User: Flavodoxin offers a site where exposed aromatic and aliphatic side chains lie among polar loops. How does a small helical binder cover the greasy parts while satisfying the polar ones?

The target sequence is MKSLIIYASHHHGNTEKLVKHMAENYDIKLVNAEKEDQVDYDGYDLIGFASGMDFGKFYPQVTDLAEKLPAGKKVYALYTCGMDSSNYGKQIEEIAEHTDCKYLGKFGCKGYDTYGPWKLIGGINKAHPSESEMADACAFYESISK

The starting minibinder is LSAAEMQILIDTHMLLQGPDSFPSVEAMKAKVRDVAARAKATGKPKIIAQFEEDEKHIRALIAEREAQ

Computed backbone of the complex, before any changes:
């Protein structure tokens, strides 16, 4: 199974840290959606979309590439956030559905967040993503990559 | 920060995640009024100013939803 992750990472590099850790442990091609606006999905079976959360949404650079999915791919979502919410990753699920792909689920974890109210306390989650959370991302990947 | 002050920051963060995190736009608007009142009641200029800054983005999210 050939694996690809398309990601965008802003601010503190939380999402990039997560996906690079996964690529150190598994044969995963990484595509930085901040640098590339086209992706050749041919030859890849498993496609991850990874983003920090910006006002409750994935970055448009990621979702724009997700909208270009060909049918028949296996798709999942990864995200980092200051505080998690049950609706995070729904954009990727909806895109997978209307592009005729199979949605395999999502994984989210904490990331260092200094935006908005968190400025008053110097940020939250400074030590995140943690090694434990990155190991959990690897376990999630193993569960969906078979 | 006191527990009450920390809850203001948490509630502001939840508002910044947008209207999908609320049962309705009206529930979100009610929360904006509640947090604004609690921020003002602290009497602390930094808390008040930070909420006023964040409120601009929160109200833009509401306006965007209402235009749909």

Advisor: It begins by laying helix 1 across target F55, M83, Y88 and P117 to I121, with helix 3 alongside at F55, Y115 and G116. All structures and binding effects here are computed, not measured. Each candidate makes one change to the binder and is compared with the reference, the best design so far.

User: Say whether L9P raises binding.

Advisor: It doesn't; predicted binding falls. Proline still touches target P117, W118 and L120, but binder H13 trades its hydrogen bond to W118 for one to the M83 backbone. Lacking an amide hydrogen, proline probably disturbs helix 1.

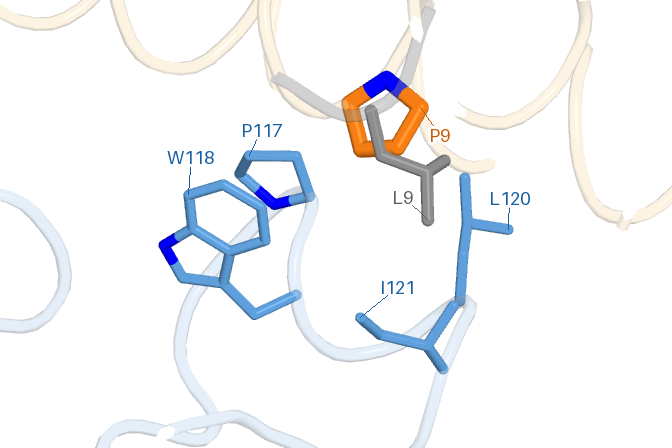
L9P beside target P117, W118, L120 and I121, with the old side chain gray, the new one orange and the target blue. The close-ups each come from a single predicted structure, whose polar contacts are dashed; the text goes by what most predictions agree on, which may be fewer bonds.

User: Suppose Q17Y were present. Would this be a poorer binder?

Advisor: No, it is predicted to be about as good. In helix 1, glutamine hydrogen-bonds to target Y88 and the G56 backbone. Tyrosine instead lies against M53, F55 and Y115, bonding to Y88 through its backbone, while binder L16 loses Y115. The gains and losses seem to cancel.

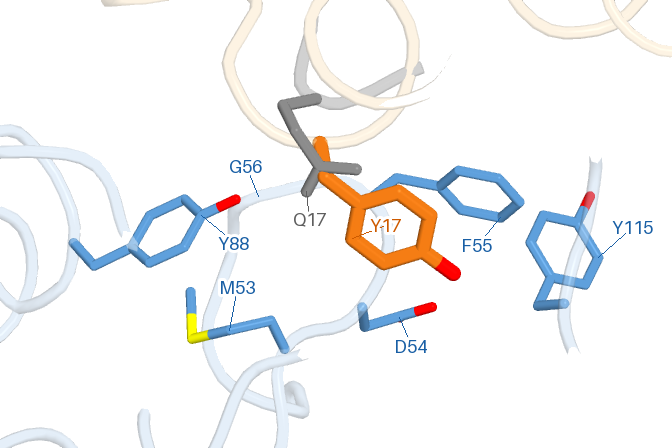
Q17Y with target M53, F55, G56, Y88 and Y115.

User: Is binding diminished in the D54T variant?

Advisor: Yes, in the prediction. This helix 3 aspartate rests on target G116, which threonine only grazes. A branched side chain may fit less well against the bare glycine backbone.

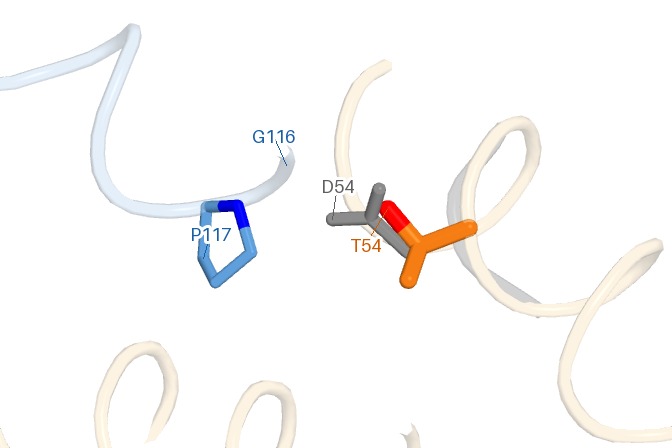
D54T near target G116 and P117.

User: Say whether L16D raises binding.

Advisor: It doesn't; it lowers modelled binding. Leucine in helix 1 contacts target F55 and Y115, whereas aspartate keeps only F55. Binder Q50 also loses its packing on G116, and L61 on F55. A carboxylate is probably costly to bury against aromatic rings.

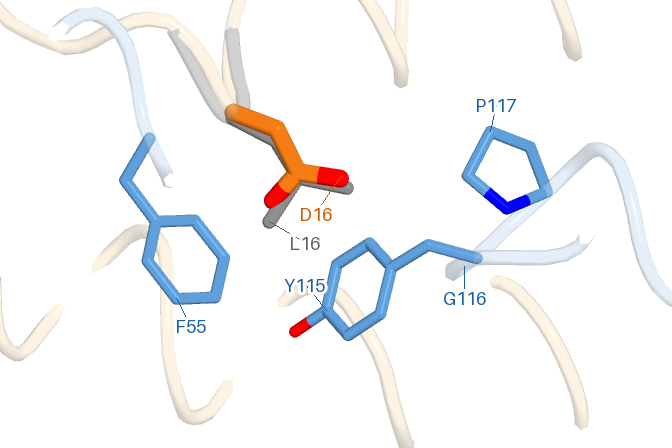
L16D with target F55, Y115, G116 and P117.

User: Suppose L16K were present. Would binding be poorer?

Advisor: Yes, it is expected to be. Lysine likewise keeps F55 and loses Y115, and binder Q17 shifts its hydrogen bond from the target's G56 backbone to that of M83. With both charges faring worse, this spot appears to prefer a hydrophobic residue.

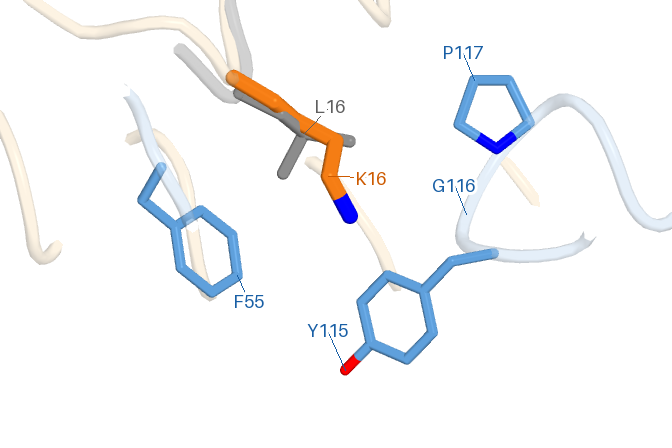
L16K with target F55, Y115, G116 and P117.

User: Is binding diminished in the Q17M variant?

Advisor: No; predicted binding is enhanced, and this becomes the reference. Glutamine's hydrogen bonds give way to methionine packing against target S85 and Y88. A flexible nonpolar chain may fit here without the cost of stripping water from an amide.

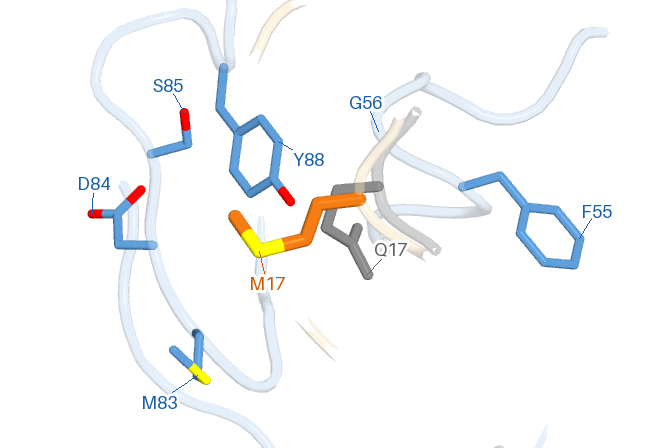
Q17M among target F55, G56, M83, S85 and Y88.

User: Say whether L61R raises binding.

Advisor: It doesn't; computed binding drops. Arginine in helix 3 still meets target F55, as leucine does, but binder L16 and H57 lose that ring, and M17 moves onto it from S85. The long, charged side chain seems to unsettle the cluster around F55.

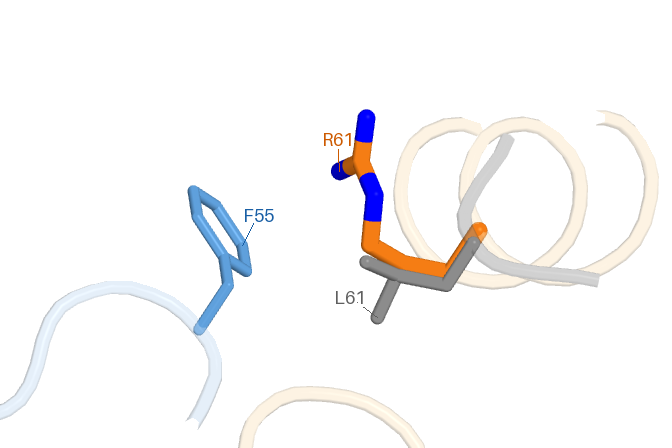
L61R beside target F55.

User: Suppose M17A were present. Would this be a poorer binder?

Advisor: Yes, a poorer one by prediction. Alanine keeps target Y88 but loses S85. New contacts from binder H13, D20 and S21 do not compensate, suggesting that methionine's length matters.

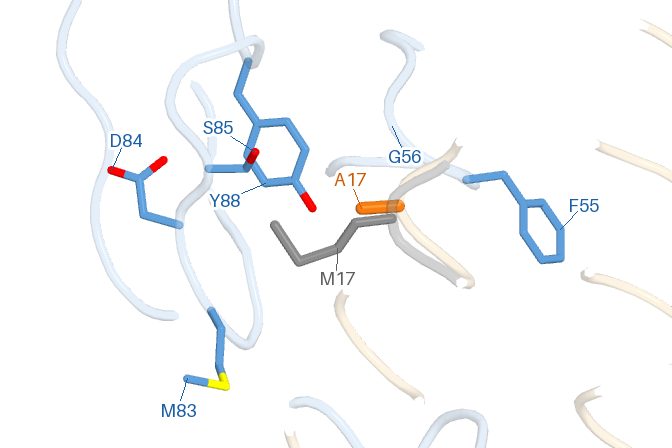
M17A among target F55, G56, M83, S85 and Y88.

User: Is binding diminished in the D20N variant?

Advisor: No, modelled binding is about the same, so D20 stays. This loop aspartate just brushes target N87, while asparagine bonds to it through the backbone. Binder M17 gains target M83 and E64 pairs with target K57, with no evident net benefit.

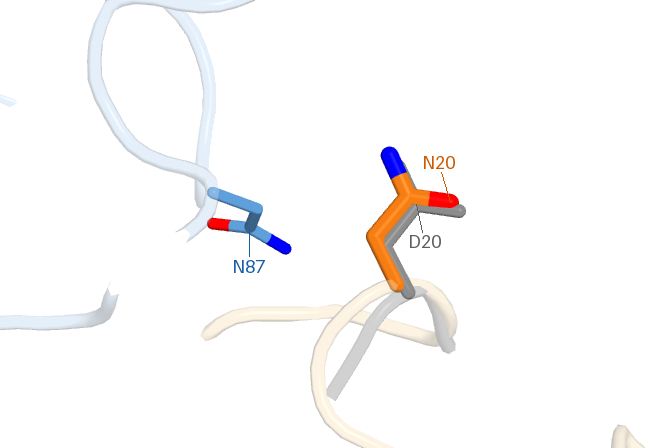
D20N near target N87.

User: Say whether M17H raises binding.

Advisor: It doesn't; it lowers predicted binding. Methionine's packing on target S85 and Y88 is replaced by contact with F55 and backbone hydrogen bonds to G56 and Y88. Binder Q50 also loses P117. A rigid, polar ring may adapt less well than methionine.

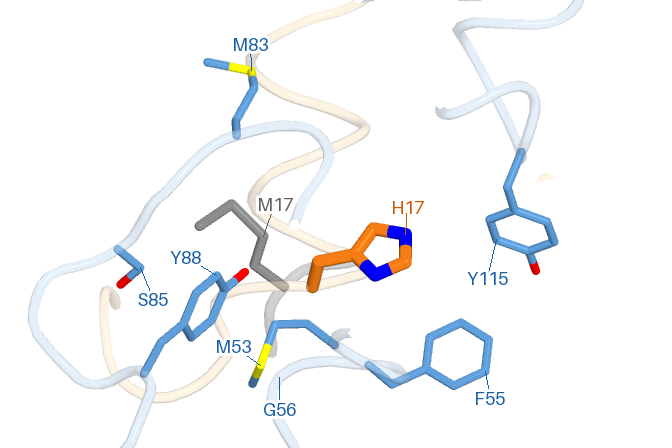
M17H among target M53, F55, G56, S85 and Y88.

User: Suppose E64R were present. Would binding be poorer?

Advisor: No, it is computed to be about as good, and the reference stands. The helix 3 glutamate hardly reaches target K57, and arginine makes no lasting contact. Binder H57 loses its hydrogen bond to target Y115, apparently at little cost.

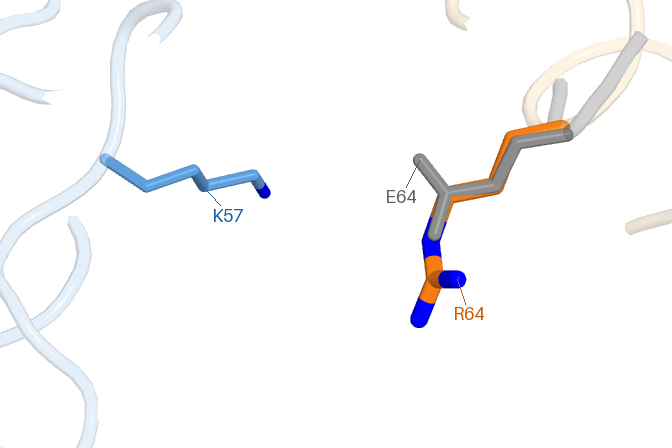
E64R near target K57.

User: Is binding diminished in the D20Y variant?

Advisor: Yes, predicted binding is diminished. Tyrosine leans on target N87 more than aspartate does, but binder M17 shifts from S85 to F55, and binder H57 loses both F55 and its bond to Y115. The bulky ring may gain its contact at the expense of the wider fit.

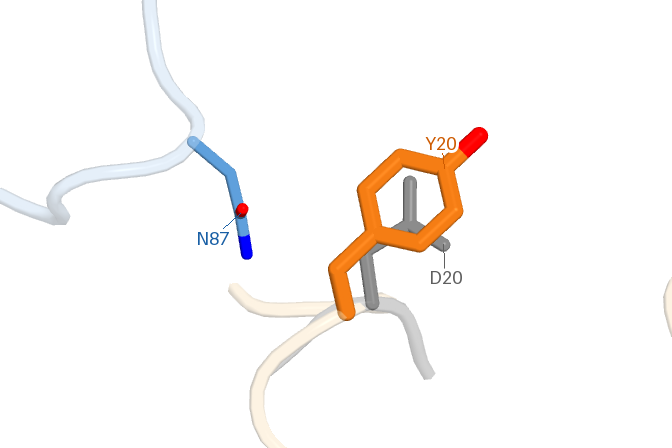
D20Y beside target N87.

User: Say whether S21D raises binding.

Advisor: It does in the prediction, making this the reference. The loop serine scarcely meets target S85, whereas aspartate hydrogen-bonds to both S85 and N87. A carboxylate plausibly suits their hydroxyl and amide donors.

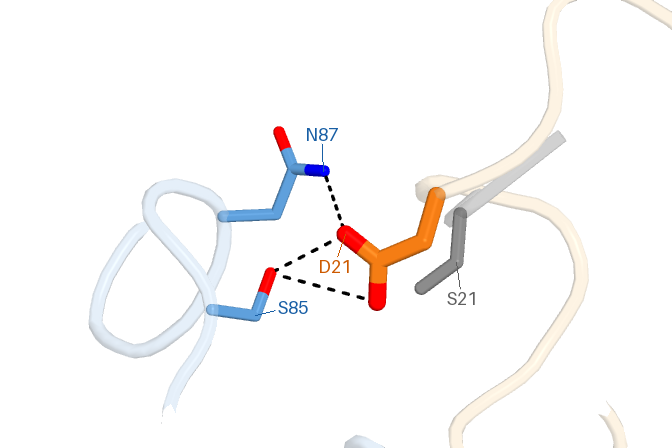
S21D with target S85 and N87.

User: Suppose G18M were present. Would this be a poorer binder?

Advisor: No, it is predicted to be a better one, and the change is carried forward. The loop glycine has no stable contact, while methionine settles against target M83 and S85. Binder L9 also gains I121, and M17 gains target M53. The side chain probably covers surface that glycine leaves open.

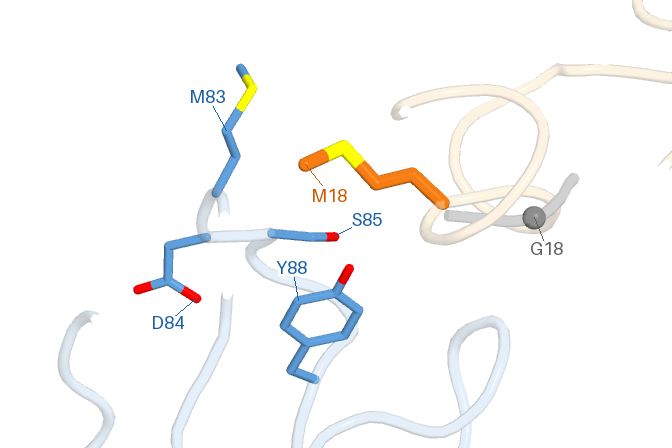
G18M with target M83, D84, S85 and Y88.

User: Is binding diminished in the Q50Y variant?

Advisor: Yes, modelled binding is weaker. Glutamine in helix 3 touches target G116 and L120 and hydrogen-bonds to the G116 backbone. Tyrosine lies on K119 and L120 without that bond, and binder M6 loses I121. The extra bulk seems a poor exchange for a well-placed amide.

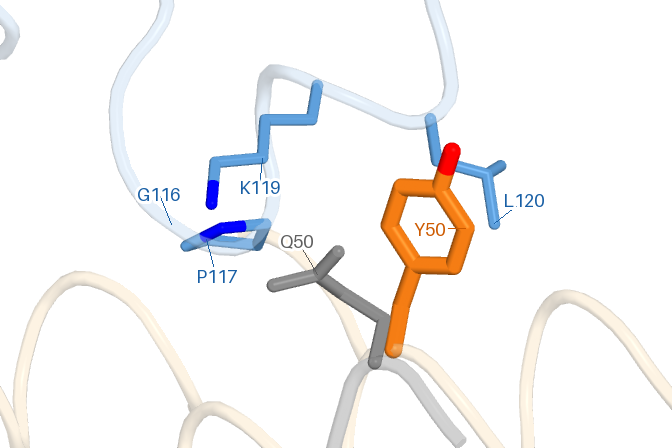
Q50Y with target G116, P117, K119 and L120.

User: Say whether L1A raises binding.

Advisor: It doesn't; predicted binding is flat, and L1 stays. The terminal leucine rests on target I121, which alanine only skims, while binder I47 picks up L120. This edge contact appears dispensable.

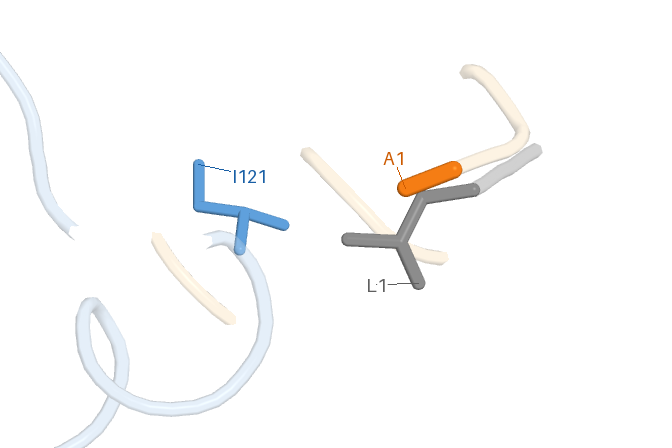
L1A near target I121.

User: Suppose D21F were present. Would binding be poorer?

Advisor: Yes, far poorer in the prediction. Both hydrogen bonds, to target S85 and N87, disappear, phenylalanine finds no steady partner, and binder M18 loses M83. This suggests that aspartate also holds the loop in place for its neighbor.

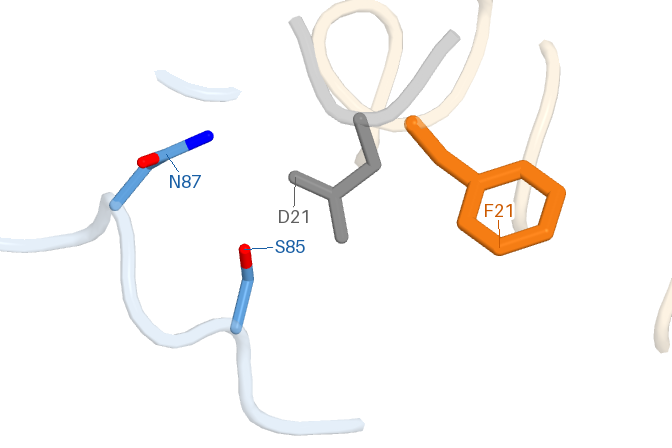
D21F near target S85 and N87.

User: Which design is best overall?

Advisor: The one carrying Q17M/G18M/S21D, predicted to bind far better than the start, with a confidently modelled interface.

Its sequence is LSAAEMQILIDTHMLLMMPDDFPSVEAMKAKVRDVAARAKATGKPKIIAQFEEDEKHIRALIAEREAQ

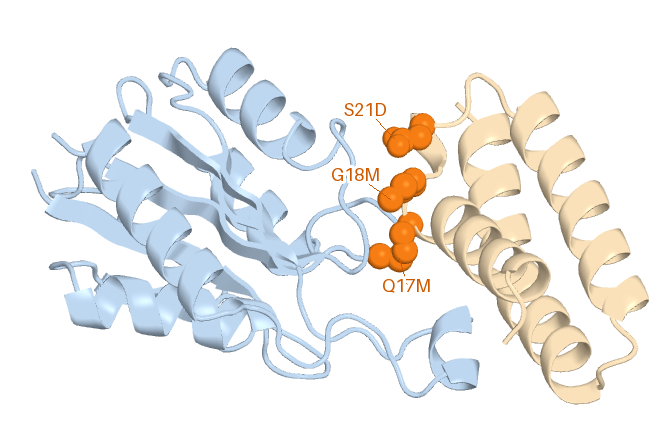
The final complex, with the target pale blue, the binder pale orange and the changed side chains as orange spheres.

User: What does this target want from a binder?

Advisor: The predictions favor a hydrophobic face with precise polar anchors. Binder L9 covers target P117, W118, L120 and I121, while L16 and L61 supply nonpolar packing on F55. Methionine is favored at 18, against target M83 and S85, and at 17. In the final model M17 lies on target M53 and F55, with backbone bonds to G56 and Y88. Histidine makes similar contacts yet fares worse, so contacts alone don't explain that preference.

Among the binder's polar residues, the predictions favor D21 bonding to target S85 and N87, Q50 bonding to the G116 backbone, and D54 lying against G116. Binder H13 bonds to W118 and E53 pairs with K119, though neither is varied.

They disfavor proline at 9, charge at 16, arginine at 61, alanine or histidine at 17, threonine at 54, and aromatic rings at 20, 50 and especially 21. Positions 1 and 64 look tolerant, each judged from a single change.